# A helical minibinder against an Adineta dual specificity phosphatase domain

Target, a dual specificity phosphatase catalytic domain-containing protein from Adineta: MGQGMSEVASGVYVTSALVARQSKVLDEFGITHVISIQAKPINPFAHREYLLIPAKDHVSQDLLQFAGQCNDFIHSARLNQGKVLIHW

Starting binder, 90 residues: SEALEEIIEQFEEEAEEILEEVIEDASPRVKRKVRKVFRKLLAQLKRGYRRYAAQGKTEEELEEYRFVILLILRHNLRKGLIEALAEAEQ

Predicted starting complex, target first:
């Protein structure tokens, strides 16, 4: 199972898709916003904001295409004193 | 703009540091393969940076964006390394 959450910037965390499905873990870290980057995005938990990004072929192109959208989401979350989790 | 070019220059420096970290222990052949991936990816990321900046973003947003694309860069360089190592094993 390993380490669950890495805080990679103030209020921004990176984790695995497996950990991201554990609502209690996300609650412990105070996660309010989630960016889900995978071919089959998870179902959002009701009390959090989600940005769902479908990862298809060529992951680098998919992530590059959505980098601006991801950053806008992170910036908005920070303006509202939120914490963001990113997983892929 | 001059400020944007300084930001992109900082991104390039950080990106090169990540590349060297990722390939530190690789053979010369594997390094060449990953450096080729890096050059293509860096060009794409720089174009994306300029497009993002052209949307009228604040300096804070541009600094945050650099963090996001460095995460993308590291992820894809590690995948490129794994692929290059697998090809060398054939």
């Amino acid at each position: 199972m390993g380490q669950g959450m890495s805080e990679v910037a103030s209020g921004v965390y990176v984790t695995s898709a497996l950990v991201a499905r554990q609502s209690k873990v996300l609650d412990e870290f105070g996660i309010t916003h989630v960016i889900s980057i995978q071919a089959k995005p998870i179902n959002p938990f009701a009390h959090r904001e989600y940005l769902l990004i479908p990862a298809k072929d060529h992951v680098s192109q998919d992530l590059l295409q959505f980098a601006g959208q991801c950053n806008d989401f992170i910036h908005s979350a920070r303006l509202n004193q939120g914490k963001v989790l990113i997983h892929w | 703009s001059e400020a944007l070019e300084e930001i992109i220059e900082q991104f390039e420096e950080e990106a090169e540091e990540i590349l060297e970290e990722v390939i530190e222990d690789a053979s010369p052949r594997v390094k060449r393969k990953v450096r080729k991936v890096f050059r293509k990816l860096l060009a794409q990321l720089k174009r994306g940076y300029r497009r993002y900046a052209a949307q009228g973003k604040t300096e804070e947003e541009l600094e945050e964006y650099r963090f996001v694309i460095l995460l993308i860069l590291r992820h894809n360089l590690r995948k490129g390394l794994i692929e290059a190592l697998a090809e060398a094993e054939q």

The site centres on a helical stretch of the target that presents L64, A67, G68, N71, D72, I74, H75 and R78. Beside it lie the strand residues V8, A9 and V14, loop residues from D57 to L63, and W88. The binder meets this surface with helices 2 and 3 and the loop between them.

All structures and changes in binding described here are predictions, not measurements. Each variant is compared with the parent, the best design up to that point.

## Helices 2 and 3 along the target helix

Here E61S and N76Y, both in binder helix 3, are examined. Predicted binding is diminished. S61 barely reaches target N71 and H75, where the glutamate made a backbone hydrogen bond and a packing contact, respectively. Y76 trades target S60 for D57, H58, Q61, L63 and a hydrogen bond to the K56 backbone, while binder V68 loses target A67. The new loop contacts apparently fail to offset the losses along the helix.

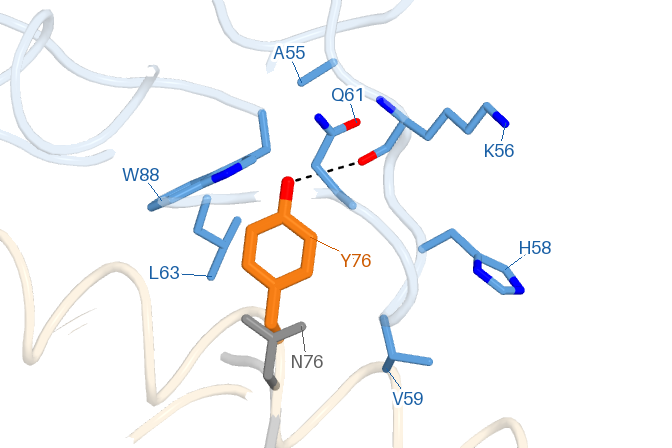
N76Y near target K56, H58, Q61 and L63, with the old side chain gray, the new one orange and target residues blue. In every panel, a dashed line is a polar contact in that particular model; the description keeps to bonds found in a majority of the models.

The binder bearing Q44K and E61D is predicted to underperform the parent by a wide margin. In the parent, Q44 lies against target L64, and E61 against N71 and H75. The variant cannot be placed on the target with confidence, so contacts cannot show which substitution is responsible.

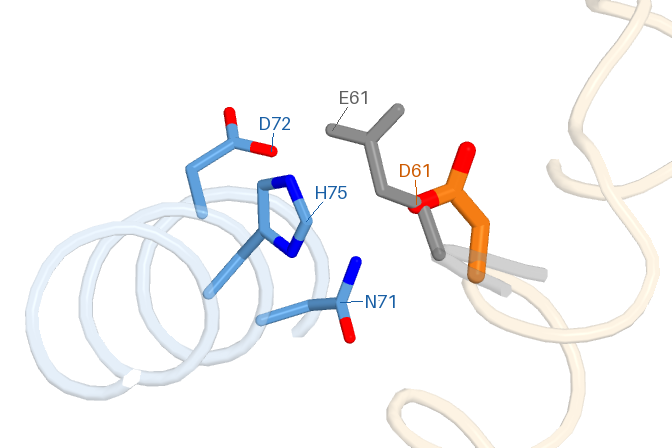
E61D with target N71, D72 and H75.

After L45M and G48A in helix 2, the predicted affinity is higher. M45 keeps the leucine's contact with target L64, and A48 adds one that glycine lacked. Binder K79 gains a hydrogen bond to the target H58 backbone, although F67 loses target V8. Alanine favors a helix and offers a methyl group to the hydrophobic L64, a plausible benefit that cannot be separated from that of M45. Both substitutions are carried forward.

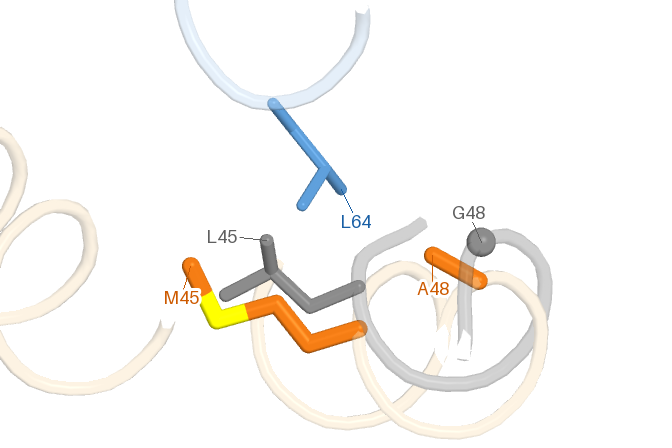
L45M and G48A beside target L64.

Here E64I, L71F and E83D are examined, all in helix 3. Computed binding is greatly diminished. I64 rests on target N71, I74 and R78 but cannot make the glutamate's hydrogen bond to H75 or salt bridge to R78. F71 retains target V14 and W88 but loses V8, and position 83 stays clear of the target. Binder Y65 and V68 also shed contacts, suggesting that helix 3 sits less well.

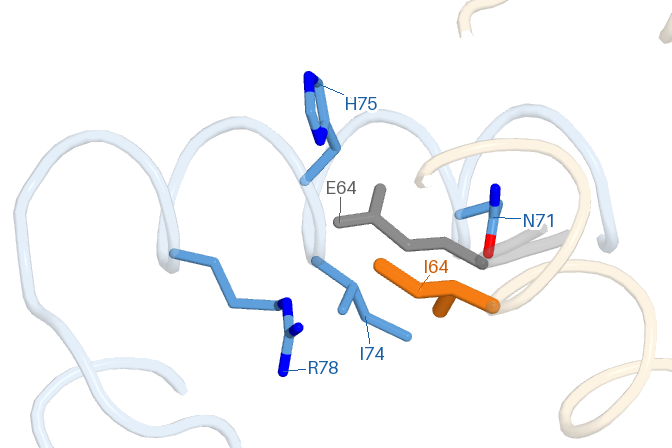
E64I with target N71, I74, H75 and R78.

The binder bearing K57E and I72W falls far below the parent in the prediction. No reliable binding arrangement emerges. Loop residue K57 formed a salt bridge with target D72, which glutamate would be expected to repel. Tryptophan may also be too large for the space where I72 met target L63 and A67.

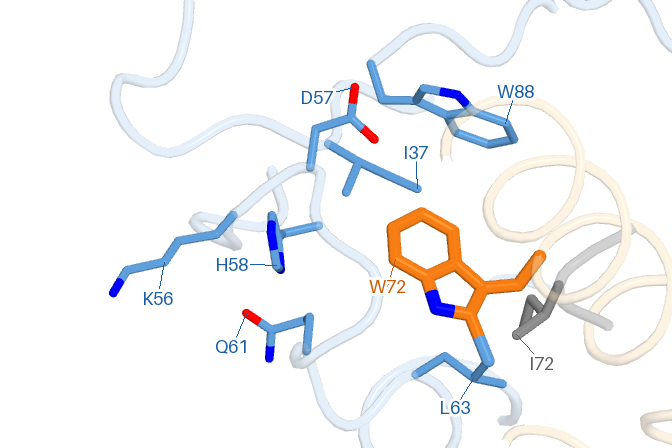
I72W among target residues including H58, Q61, L63 and W88.

After A54G and Y65F, the expected affinity is about the same. Binder position 54 makes no lasting contact. F65 reproduces the tyrosine's packing on target A67, G68 and N71 and its backbone hydrogen bond to N71, so the hydroxyl appears dispensable. The parent is retained.

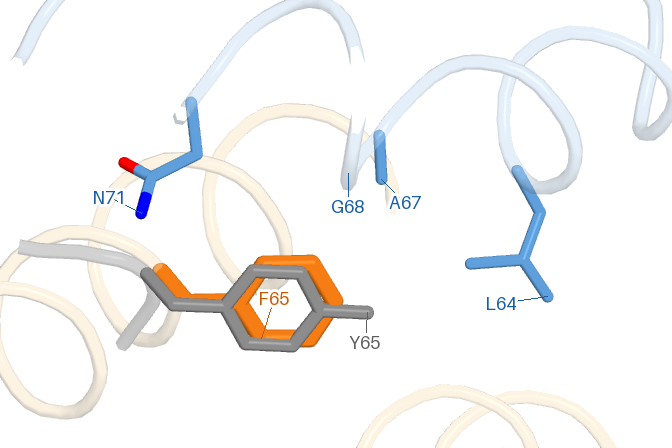
Y65F against target L64, A67, G68 and N71.

## The periphery and the strand-facing side

Here F11L in helix 1 is examined with K31R and A54G in helix 2. Predicted binding is enhanced. None of these positions touches the target steadily, before or after. Elsewhere, binder V37, Q44 and F67 gain target V59, D62 and V8, respectively, while M45 leaves L64 and K79 loses its bond to H58. Contacts do not explain the gain, which may be indirect. All three substitutions join the parent.

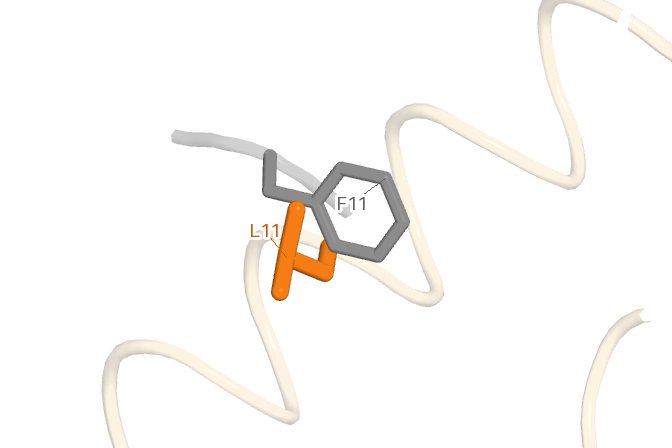
F11L, with no target residue close enough to be drawn.

The binder bearing A48G, E64S and F67W is predicted to do far worse than the parent. G48 gives up a marginal contact with target L64. S64 hydrogen bonds to target N71 in place of the glutamate's links to H75 and R78. W67 extends from target V8 and A9 to V12, I74 and I86, but binder V37, Q44 and E60 lose contacts. A wider footprint at one position evidently need not improve the whole.

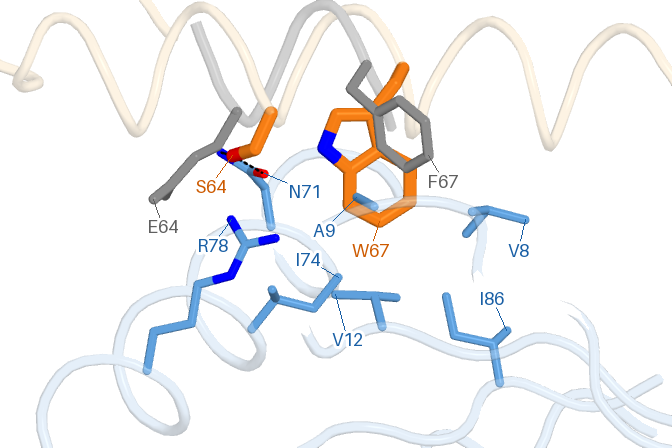
F67W and E64S with target V8, A9, V12, N71, I74, R78 and I86.

After F67M and I72A, the computed affinity is lower. M67 keeps target V8 and A9 and adds V12. I72 had spanned target L63, L64, A67 and W88, whereas alanine reaches only L63. Underfilling this hydrophobic patch is a likely cost, although the methionine may contribute.

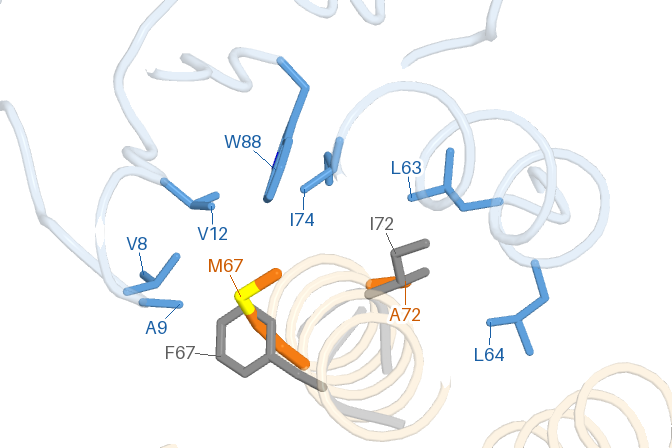
F67M and I72A with target V8, A9, V12, L63, L64, I74 and W88.

Here F67W and H75V are examined. Modelled binding is sharply diminished. W67 gains target V12 and I74 but loses V8. V75 still meets target W88, as the histidine did, but binder I72 no longer does, and V37 and Q44 leave the target loop. The large ring may displace helix 3, though neither variant containing W67 tests it alone.

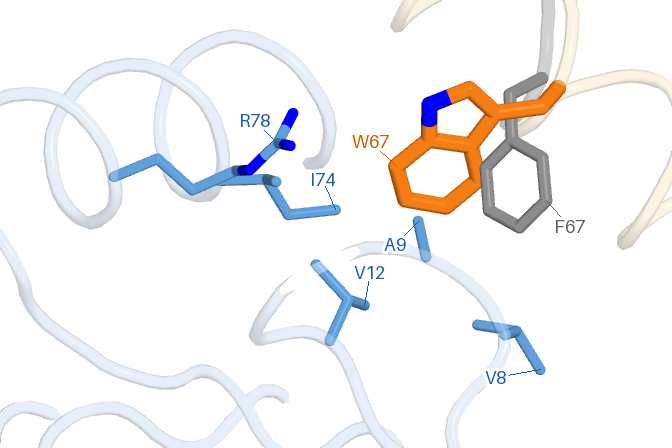
F67W with target V8, A9, V12, I74 and R78.

## The core of helix 3 and its neighbours

The binder bearing A48R, E61Q and Y65H underperforms the parent in the prediction. R48 reaches target D62 and hydrogen bonds to the backbone of V59 and Q61. Binder Q61 escapes the glutamate's like-charge approach to target D72 but loses N71 and H75. The smaller, more polar H65 drops target A67 and the backbone bond to N71. These losses along the helix seem to outweigh the new loop bonds.

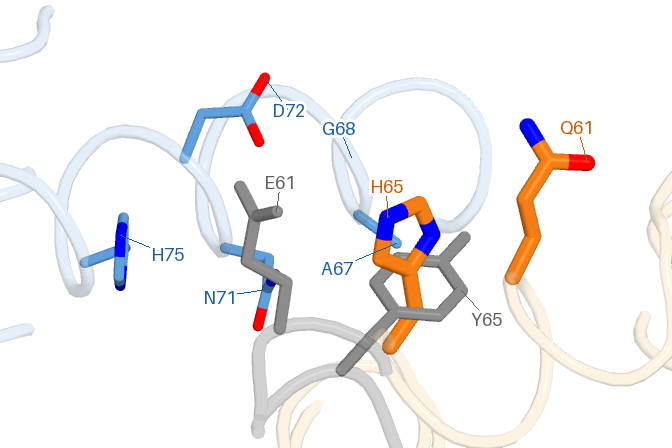
Y65H and E61Q with target A67, G68, N71, D72 and H75.

After Y65F and N76S, the predicted affinity is higher. F65 again preserves the tyrosine's contacts with target A67, G68 and N71. S76 only grazes target V59 and L63, much as the asparagine did. With no contact gained, the reason is unclear, although a smaller residue may sit more easily beside the target loop. Both substitutions are kept.

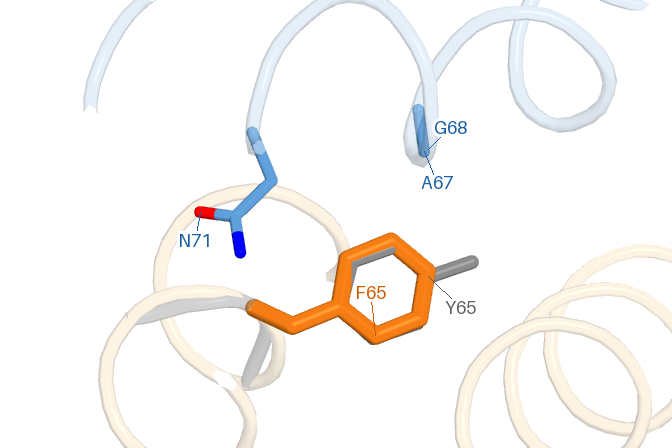
Y65F against target A67, G68 and N71.

Here Q44R, I72N and K79Q are examined. Predicted binding is strongly diminished. R44 keeps target D62 but leaves L64. N72 retains only target L64, placing a polar amide in the hydrophobic patch that isoleucine covered. Q79 gives up the lysine's salt bridge to target D57, and a new hydrogen bond from binder H75 to D57 apparently cannot make up for these losses.

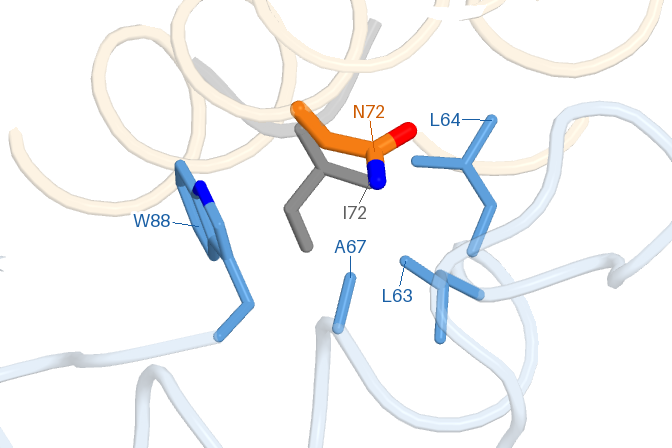
I72N with target L63, L64, A67 and W88.

The binder bearing F65N and L71I is expected to bind far more weakly than the parent. N65 hydrogen bonds to target N71 but vacates A67 and G68. I71 holds only target V8, where leucine also reached V14 and W88. Both changes reduce nonpolar coverage, and isoleucine's branch near the backbone may be the wrong shape here.

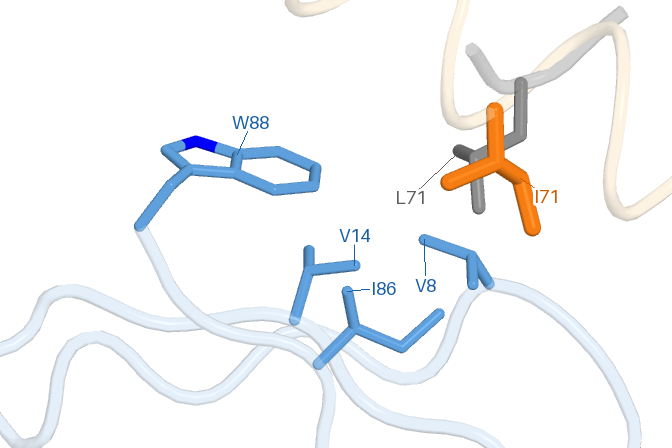
L71I with target V8, V14, I86 and W88.

After Q44M and I72V, the modelled affinity is lower. M44 keeps target D62 but loses L64. V72 retains target L63 and L64 but falls short of A67 and W88, and binder L71 loses target V8. Even a slightly shorter side chain seems to underfill this patch, though its effect is not isolated.

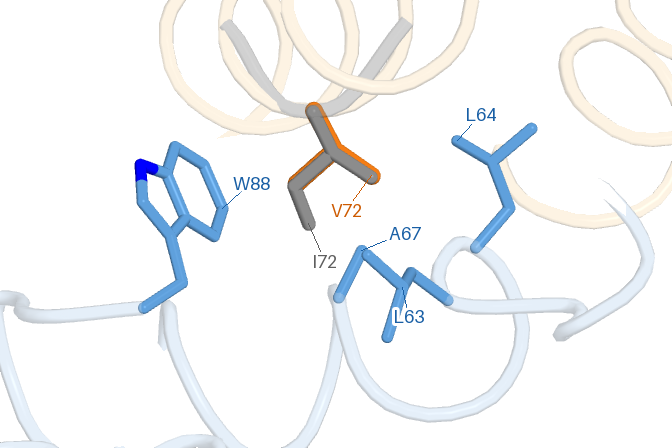
I72V with target L63, L64, A67 and W88.

Here E60D, E64L and F65L are examined. Predicted binding is essentially unaffected. D60 nearly loses the glutamate's contact with target H75. Binder L64 exchanges the polar links to target H75 and R78 for packing on N71, I74 and H75. L65 loses target G68 but keeps A67, N71 and the backbone bond. In this combination, neither the R78 salt bridge nor an aromatic ring at 65 appears essential. The parent stands.

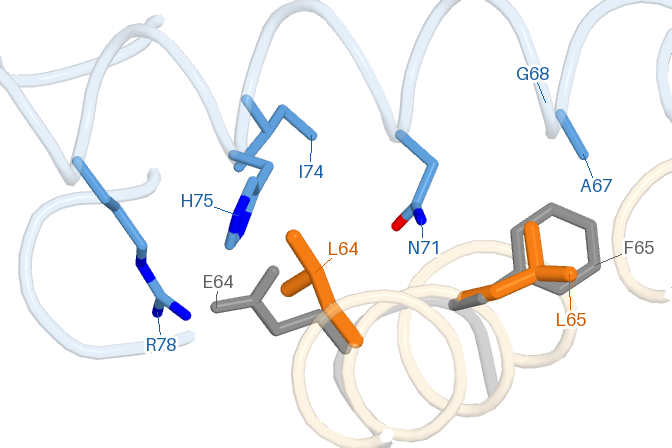
F65L and E64L with target A67, G68, N71, I74, H75 and R78.

The binder bearing F65Y and L71F trails the parent in predicted binding. Y65 keeps the same partners, and F71 still meets target V8, V14 and W88, but binder I72 loses W88. Since tyrosine and phenylalanine at 65 behaved alike earlier, crowding by F71 is a plausible, unconfirmed cause.

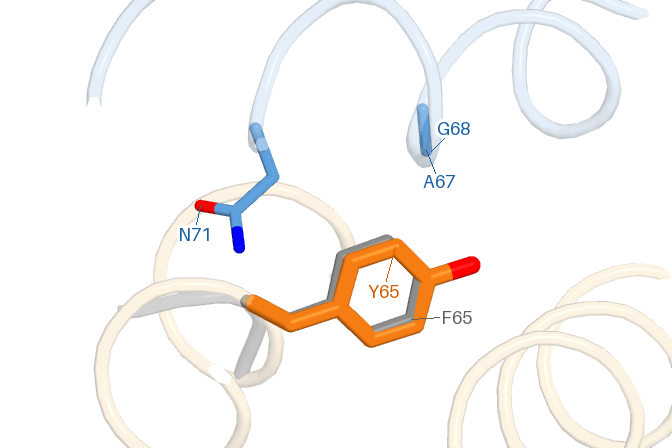
F65Y against target A67, G68 and N71.

## The binder loop and helix 2

After K57L and E60L, the expected affinity is lower. L57 no longer engages the target, removing the salt bridge to D72, and L60 scarcely reaches target H75. Binder E61 is no longer close to the like charge of D72, but this relief seems insufficient to replace the lost charge pair.

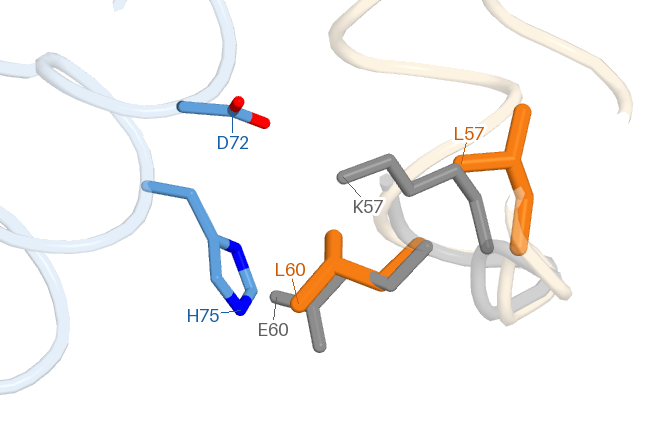
E60L and K57L with target D72 and H75.

Here L41W, A48L and G80H are examined. Computed binding is greatly diminished. W41 and L48 both press on target L64, which L41 only brushed and A48 already contacted. H80 meets target S60, where glycine barely approached V59. Binder V37, Q44 and I69 lose target V59, D62 and L64, respectively, suggesting that the added bulk disturbs the fit.

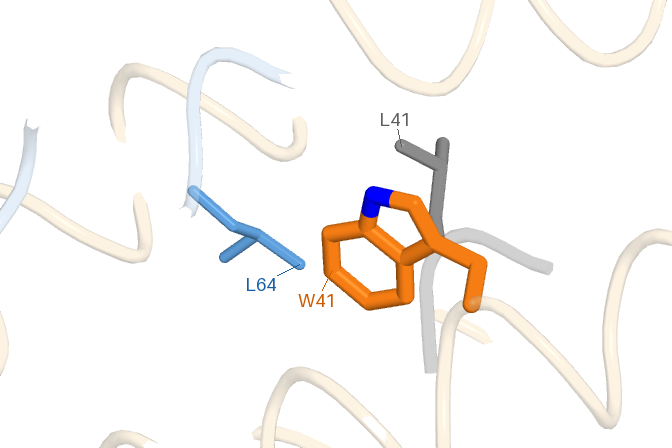
L41W beside target L64.

## The whole interface

The best design carries F11L, K31R, L45M, G48A, A54G, Y65F and N76S. Its modelled interface is confident, and its predicted binding is far better than that of the starting binder.

Final binder: SEALEEIIEQLEEEAEEILEEVIEDASPRVRRKVRKVFRKLLAQMKRAYRRYAGQGKTEEELEEFRFVILLILRHSLRKGLIEALAEAEQ

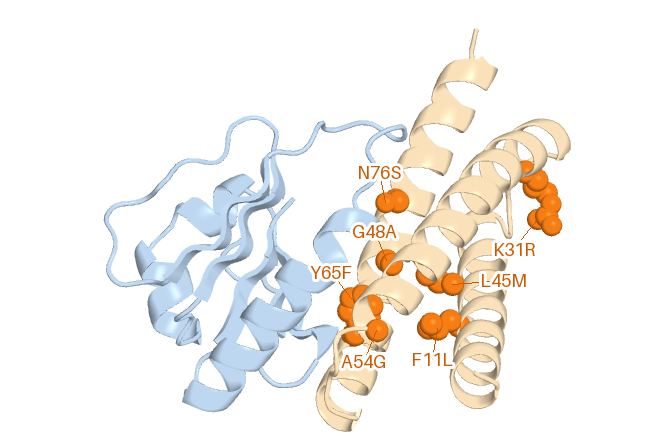
The final complex, with the target pale blue, the binder pale orange and side chains that differ from the start as orange spheres.

Because substitutions came in groups, preferences at single positions are inferences. The predictions favor a closely fitted hydrophobic face on binder helix 3: isoleucine at 72 against target L63, L64, A67 and W88, leucine at 71 against V8, V14 and W88, and phenylalanine at 67 against V8 and A9. Binder position 65 suits a sizeable, largely nonpolar side chain over target A67 and N71, such as phenylalanine, tyrosine or possibly leucine. Near target L64, the favored binder residues are a small alanine at 48 and glutamine at 44.

Around this core, the predictions favor keeping binder K57 and K79 opposite target D72 and D57, Y52 hydrogen bonded to target N71 and D72, and E61 beside target N71 and H75. Binder position 64 accommodates glutamate or, in one combination, leucine. They disfavor resizing or reshaping binder residues 67, 71 and 72, placing smaller polar side chains at 65, removing the lysine salt bridges, and adding bulk around target L64 or the adjoining loop.